Mutating a minibinder against a Listeria D-alanyl-D-alanine carboxypeptidase family protein

The surface covered by this 69-residue minibinder consisted of one face of a helix and the loops beside it, on a D-alanyl-D-alanine carboxypeptidase family protein from Listeria. Every structure described here, and every gain, loss or tie in binding, was a computational estimate rather than a measurement.

Target sequence: MKDYLVLVNAESPLPSNYSPEPLKLVDAWQGIFLEKQTAEALSALLAKVDPDHLIQITSGFRSIREQVELYQTSMEENGLAYTNAYVAKPYCSEHHTGLAVDLSIKSGAVGEIAPDFQDHPVVEAFLKEMANFGFIMRYLPDEKTEITGISHEPWHFRYVGLPHSQRITEGGLVLEEYLEKAVIQ

Starting binder sequence: MRRRRRRAARRRLARRLRRPLNALFVLVMEDPSISAAQKFPFIVLYDAIMEALSGGGFSPRFLARLRAQ

Predicted starting complex, target first:
Amino acid sequence: MKDYLVLVNAESPLPSNYSPEPLKLVDAWQGIFLEKQTAEALSALLAKVDPDHLIQITSGFRSIREQVELYQTSMEENGLAYTNAYVAKPYCSEHHTGLAVDLSIKSGAVGEIAPDFQDHPVVEAFLKEMANFGFIMRYLPDEKTEITGISHEPWHFRYVGLPHSQRITEGGLVLEEYLEKAVIQ
Amino acid sequence: MRRRRRRAARRRLARRLRRPLNALFVLVMEDPSISAAQKFPFIVLYDAIMEALSGGGFSPRFLARLRAQ
Repeated sequence: MKDYLVLVNAESPLPSNYSPEPLKLVDAWQGIFLEKQTAEALSALLAKVDPDHLIQITSGFRSIREQVELYQTSMEENGLAYTNAYVAKPYCSEHHTGLAVDLSIKSGAVGEIAPDFQDHPVVEAFLKEMANFGFIMRYLPDEKTEITGISHEPWHFRYVGLPHSQRITEGGLVLEEYLEKAVIQ
Repeated sequence: MRRRRRRAARRRLARRLRRPLNALFVLVMEDPSISAAQKFPFIVLYDAIMEALSGGGFSPRFLARLRAQ
């Protein structure tokens, strides 16, 4: 059974022998892969909120090698402070699970680490509906940064499935908080 | 003039160190025989060295220690 609530972060890294082969990955958009149910849910969500096809996928599944290269590039181009704030260490990225997707609007920046996904009516529609399709905004701003260890990323969405996405979003939670409350209950 | 030469020497040293450090980072991160517990201290070290290199070089005390070894 697939664990859509899996926690991957600096404190819960993937194991060193991690392999993506057990994941059921599908080509979600032009060679960008997602876990199968995540891809289907995203397609349904976009069909509802983005009839003009303004939203594009800029990143999905990311191998260990791809994350290493991203981390090194960010260290060289953006420095340590930026990289610690926005780029997960290798083995600590949700993108390794195929459950995380980065989004942008077509006329925005292409191929960037921090894709532009804000200040547009289509983004507002997406945010209104995303929880009904199993998605959450993973890296909330302000005090939540101390909990996740990652700064606010308006472009990064995580599939967790129903009803969890609705409970998390209605509670204003990050995944770490939700999982802690579930254990206590 | 001497100040400019020292800065140029520090920048040359930084460039010489970055490439082998990046190559080593790839090797460590992709090696399944190195545990997650062993990988994380190396990432901390990598971050520290890369930050030092991005600042235009190392302190004179650090460079002196490197040359003594």

Two binder helices lay against the target. On the first, Phe25 and Met29 covered a patch around target Val68 and Pro90, flanked by polar contacts from Asn22 and Glu30. On the second, Ile43, Tyr46 and Asp47 gathered around target Tyr71. Each candidate was made from, and compared with, the working design, meaning the best design up to that point.

The first candidate, binder Ile43 to Tyr with Asp47 to Leu, was predicted to be far weaker than the starting design. Ile43 had rested against target Tyr71 and Lys89, while Asp47 hydrogen-bonded to the former and formed a salt bridge with the latter. The variant could not be placed reliably. Crowding by the larger ring and loss of the polar contacts were both plausible causes, but could not be separated.

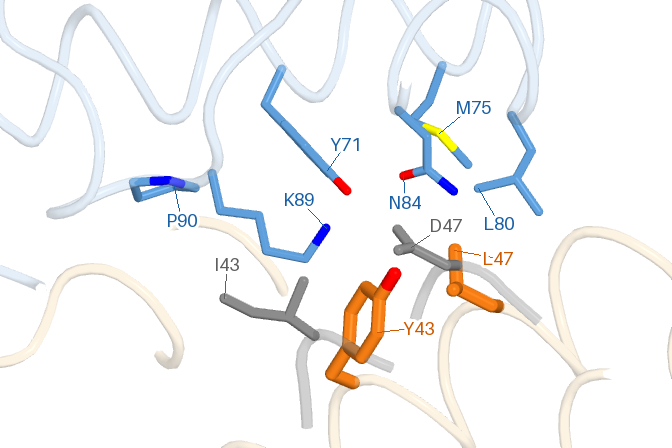
Binder Ile43 to Tyr and Asp47 to Leu, overlaid on the earlier pose near target Tyr71 and Lys89, with old side chains gray, new ones orange and target residues blue. Dashes in these pictures mark polar contacts in a single prediction; the text goes by what most predictions agree on, which may be fewer bonds.

What binder Ala36 to Ile did to predicted binding was improve it. At the start of the second helix, alanine had offered only a backbone hydrogen bond to target Ser16. Isoleucine instead nestled against target Pro13, Pro15, Ser16 and Tyr91, although binder Phe40 lost its contact with target Lys89. Proline and tyrosine rings suit a branched hydrocarbon, so the gain probably came from covering more nonpolar surface. Ile36 was carried forward.

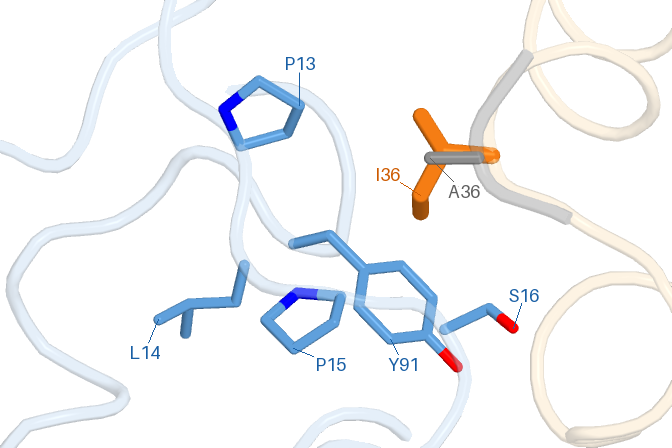
Binder Ala36 to Ile, beside target Pro13, Pro15, Ser16 and Tyr91.

Binder Arg15 to Lys could be called neutral for predicted binding. Neither side chain at this first-helix position kept up any contact with the target, and the positive charge was preserved. The working design retained arginine.

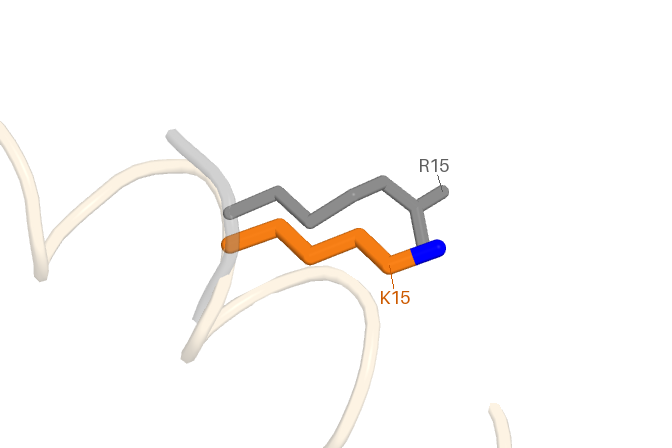
Binder Arg15 to Lys, with no target residue near enough to be drawn.

In the modelled complex, binder Met29 to Glu with Glu51 to Ala was a strongly affinity-reducing change. Met29 had lain against target Val68 and Pro90, and Glu51 against target Leu80. No dependable arrangement emerged for the variant. Burying a carboxylate on a nonpolar patch is generally costly, which made Glu29 a reasonable suspect, though shortening residue 51 may also have contributed.

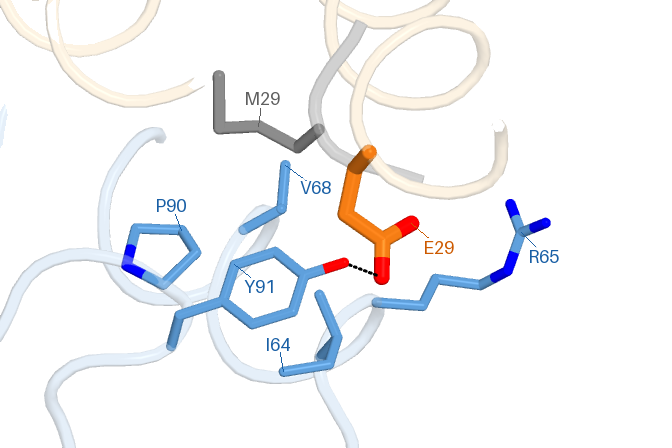
Binder Met29 to Glu, near target Val68, Pro90 and Tyr91.

Next to the working design, the candidate with binder Phe25 to Ile and Met29 to Val was predicted to bind far worse. The phenylalanine ring had spanned target Val68, Tyr71 and Gln72, whereas isoleucine reached only Gln72. Valine kept methionine's partners, including the backbone hydrogen bond to target Tyr91, while binder Ile34 lost its backbone bond to target Ser16. The contacts suggested that the ring's breadth mattered, but neither mutation was tried alone.

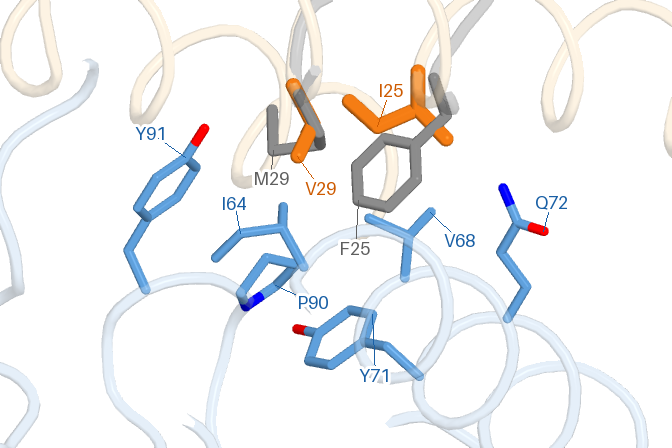
Binder Phe25 to Ile and Met29 to Val, with target Val68, Tyr71, Gln72 and Pro90.

Binder Phe40 to Arg, set against the working design, was computed to be about equivalent. Phenylalanine, which now sat against target Pro13 and Cys92, gave way to a hydrogen bond with the backbone of target Ala10. Binder Asp47 also regained its salt bridge to target Lys89, which the working design lacked. The polar gains may have offset the lost packing, and Phe40 stayed.

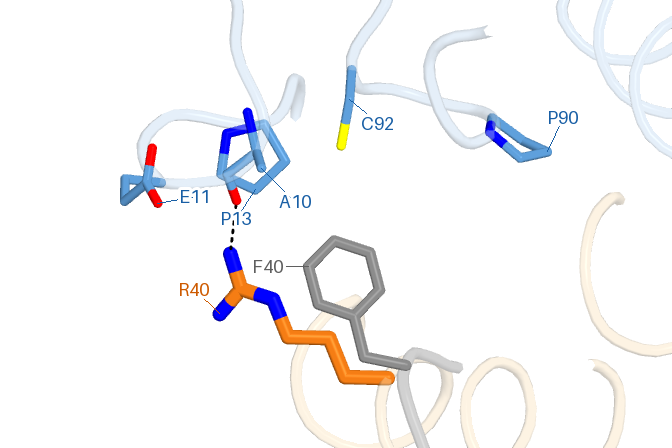
Binder Phe40 to Arg, near target Ala10, Pro13 and Cys92.

The effect of binder Phe40 to Leu with Ile43 to Leu was to reduce predicted binding. Leu40 only grazed target Ala10, Pro13 and Cys92, while Leu43 kept target Tyr71 and Lys89 and added Pro90. Elsewhere, new hydrogen bonds appeared, but binder Met29, Ile36 and Tyr46 lost touch with target Pro90, Pro15 and Met75, respectively. Both mutations preserved hydrophobic character, so the trouble was probably one of shape, with the fit loosening beyond the mutated sites.

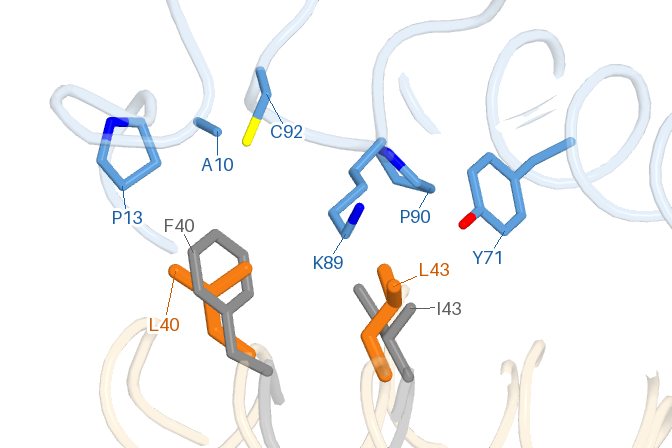
Binder Phe40 to Leu and Ile43 to Leu, with target Pro13, Tyr71, Lys89 and Cys92.

Binder Met50 to Ile counted as neutral for modelled binding. Methionine had stretched from the second helix across target Met75 and Glu76, and the shorter isoleucine met only Met75. Binder Glu51 gained a hydrogen bond to the backbone of target Leu80, while binder Ile34 lost its bond to target Ser16. These shifts apparently balanced, and the mutation was not kept.

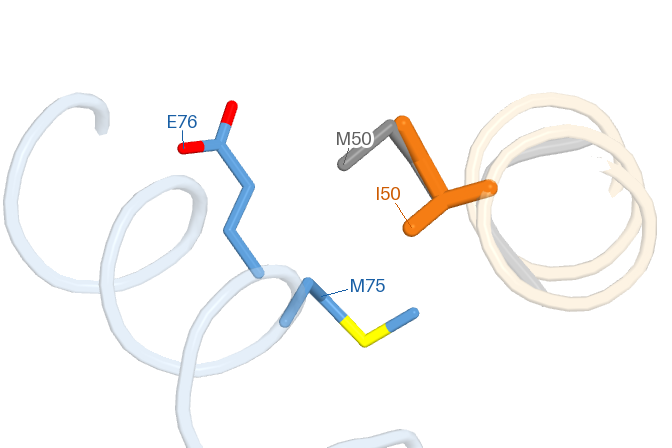
Binder Met50 to Ile, beside target Met75 and Glu76.

For the binder in complex with the target, Lys39 to Met was a change that sharply lowered predicted affinity. The lysine, on the second helix, had leaned on target Tyr91, and the variant had no trustworthy placement. That contact alone did not explain the drop, since methionine can also lie against an aromatic ring. The lysine's charged tip may have mattered.

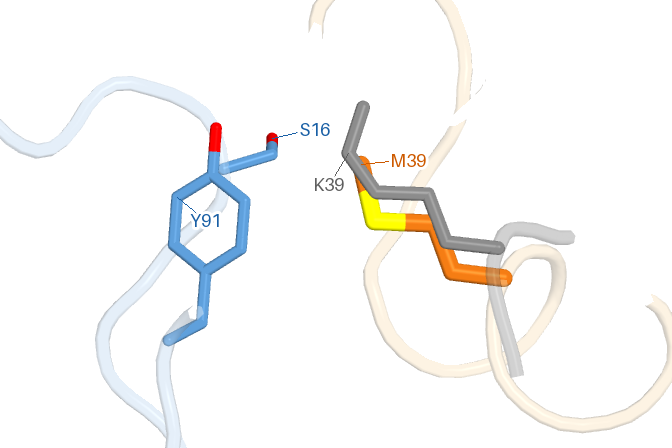
Binder Lys39 to Met, near target Ser16 and Tyr91.

Compared with the working design, the binder Glu30 to Arg variant was expected to bind far worse. Glutamate had lain along target Arg65 and formed a salt bridge with it. Reversing the charge left no convincing bound structure, most likely because an attraction had become a repulsion between two arginines.

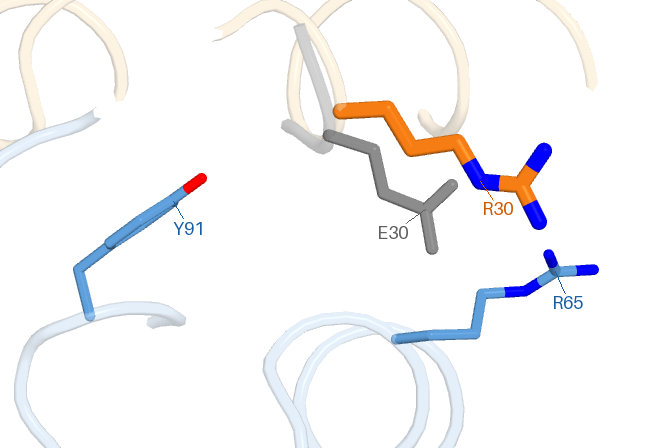
Binder Glu30 to Arg, overlaid on the earlier pose near target Arg65 and Tyr91.

Binder Glu30 to Pro with Pro32 to Asp, versus the working design, came out far weaker in the prediction. Pro32, in the connecting loop, had only brushed target Ser16 and Asn17, and the variant's position on the target was uncertain. Proline at 30 removed the charge that paired with target Arg65 and could also have distorted the first helix, though a cost from the loop mutation could not be excluded.

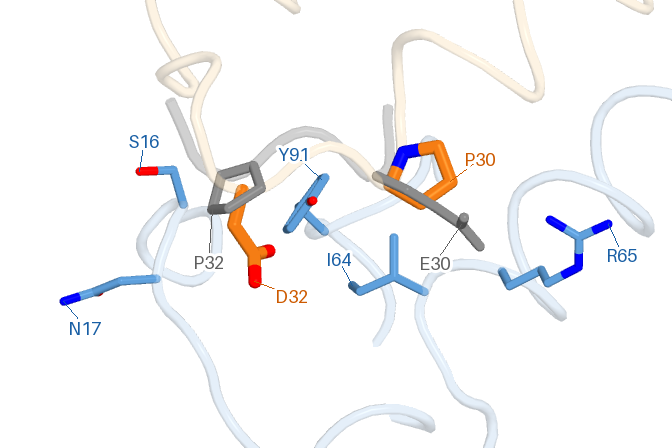
Binder Glu30 to Pro and Pro32 to Asp, with target Ser16, Asn17 and Arg65.

What binder Asp47 to Ser and Ser54 to Arg did together was improve predicted binding. Ser47 preserved the hydrogen bond to target Tyr71 and the contact with Met75, while giving up aspartate's packing against Tyr71 and Leu80. Arg54 reached target Gly79, where serine had made no lasting contact. Binder Glu51 gained a hydrogen bond to the backbone of target Leu80, and binder Tyr46 slipped off target Met75. Extending the interface along the second helix may have helped, but the credit belonged to the pair. Both mutations joined Ile36 in the working design.

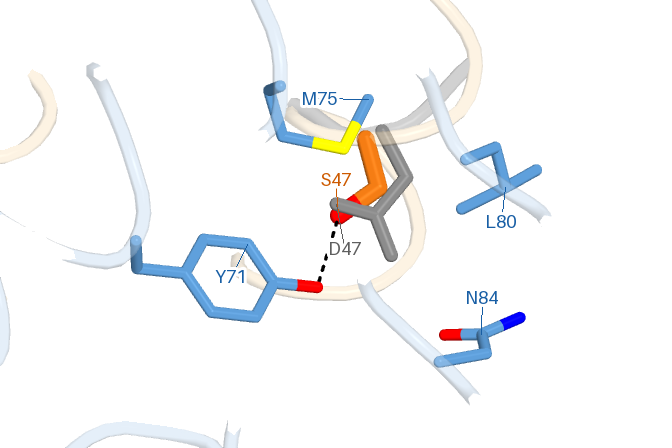
Binder Asp47 to Ser, near target Tyr71, Met75 and Leu80.

Binder Pro32 to Gly was best described as neutral for computed binding. A glancing contact with target Ser16 became a backbone hydrogen bond. Glycine also makes a loop more flexible, which may have cancelled any benefit, and proline was retained.

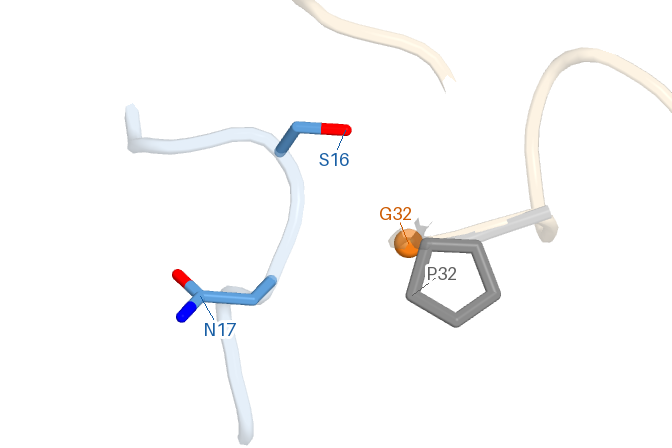
Binder Pro32 to Gly, beside target Ser16 and Asn17.

Within the complex, binder Asn22 to Leu with Ile34 to Tyr was predicted to be heavily affinity-reducing. Asn22 had made a backbone hydrogen bond to target Gln72 and a further hydrogen bond to Glu76, whereas leucine merely rested against target Glu69 and Gln72. Tyr34 kept the loop's backbone bond to target Ser16. Binder Phe25 and Val26 lost target Gln72 and Arg65, respectively, and new contacts, including a salt bridge from binder Arg18 to target Glu76, apparently did not compensate.

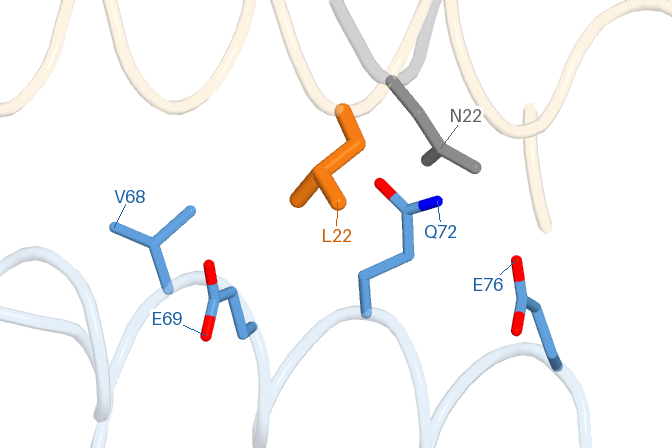
Binder Asn22 to Leu, near target Glu69, Gln72 and Glu76.

Next to the working design, which now carried Ser47 and Arg54, binder Met50 to Ile was predicted to bind about equally well. Isoleucine again kept target Met75 and lost Glu76, suggesting that methionine's extra reach contributed little. Met50 remained.

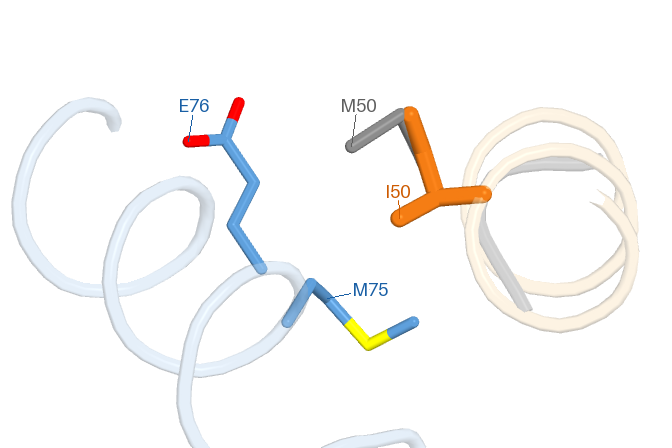
Binder Met50 to Ile, with target Met75 and Glu76.

Binder Asn22 to Leu alone, against the working design, was computed to be weaker. The hydrogen bonds to target Gln72 and Glu76 again gave way to packing, and binder Phe25 again lost Gln72, even as binder Arg18 engaged both of asparagine's former partners. This polar stretch of the target helix seemed to prefer an amide to a hydrocarbon. The larger loss alongside Tyr34 hinted that the loop mutation had added a cost of its own, which its unchanged contact did not explain.

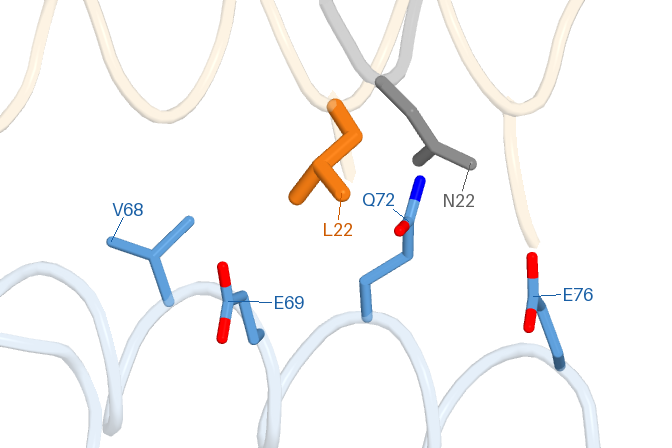
Binder Asn22 to Leu, with target Val68, Glu69, Gln72 and Glu76.

What binder Pro41 to Ala with Met50 to Ile did to predicted binding was essentially nothing. Position 41, in the second helix, had no persistent target contact in either form, and Ile50 once more touched only target Met75. Binder Phe25 and Ile43 picked up target Pro90, while binder Asn22 lost its hydrogen bond to target Glu76, among other shifts that seemed to even out. Neither mutation was adopted.

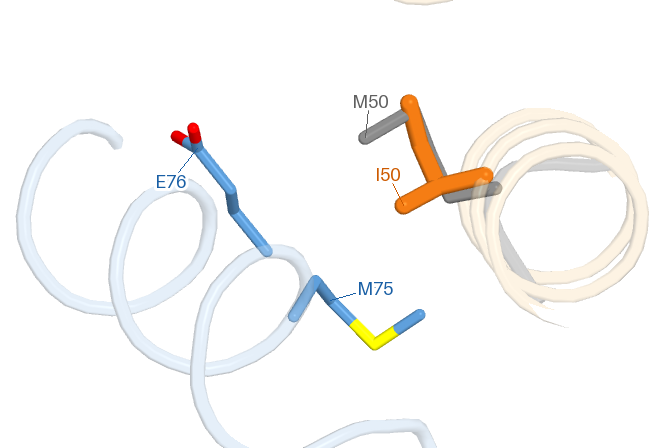
Binder Met50 to Ile, facing target Met75 and Glu76.

The best design overall carried Ala36 to Ile, Asp47 to Ser and Ser54 to Arg. It was predicted to bind far better than the starting design, with a confidently modelled interface.

Final binder sequence: MRRRRRRAARRRLARRLRRPLNALFVLVMEDPSISIAQKFPFIVLYSAIMEALRGGGFSPRFLARLRAQ

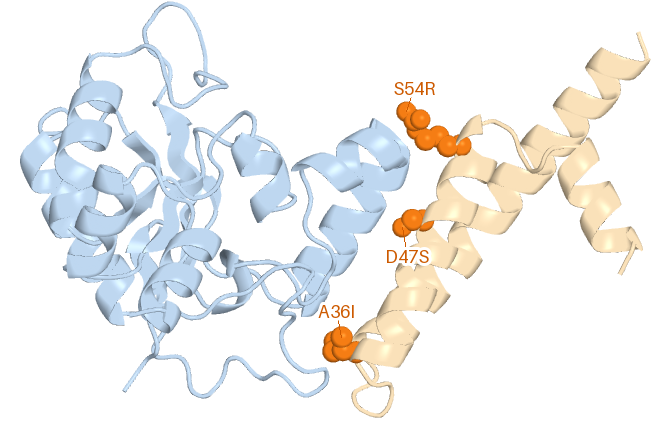
The whole final complex, with the target pale blue, the binder pale orange and the side chains that differ from the start shown as orange spheres.

The predictions favored a binder with a closely fitted nonpolar centre: an aromatic ring at 25 across target Val68, Tyr71 and Gln72, methionine at 29 over Val68 and Pro90, and binder Ile43 and Tyr46 against Tyr71. At one edge they favored a branched hydrophobic residue at 36, reaching the target's Pro13, Pro15 and Tyr91. At the other they favored serine at 47, hydrogen-bonded to target Tyr71, together with arginine at 54, reaching target Gly79.

They also favored keeping the binder's polar rim, with an amide at 22 for target Gln72 and Glu76, an acid at 30 for Arg65, and lysine at 39 beside Tyr91. Binder positions 15, 32, 40, 41 and 50 each tolerated a replacement without predicted gain. The changes to avoid were a positive charge opposite target Arg65 and hydrophobic replacements at binder 22 or 39. On the less direct evidence of paired mutations, the predictions also disfavored smaller side chains at binder 25 and 40, a charge at 29, proline at 30 and a bulky ring at 43.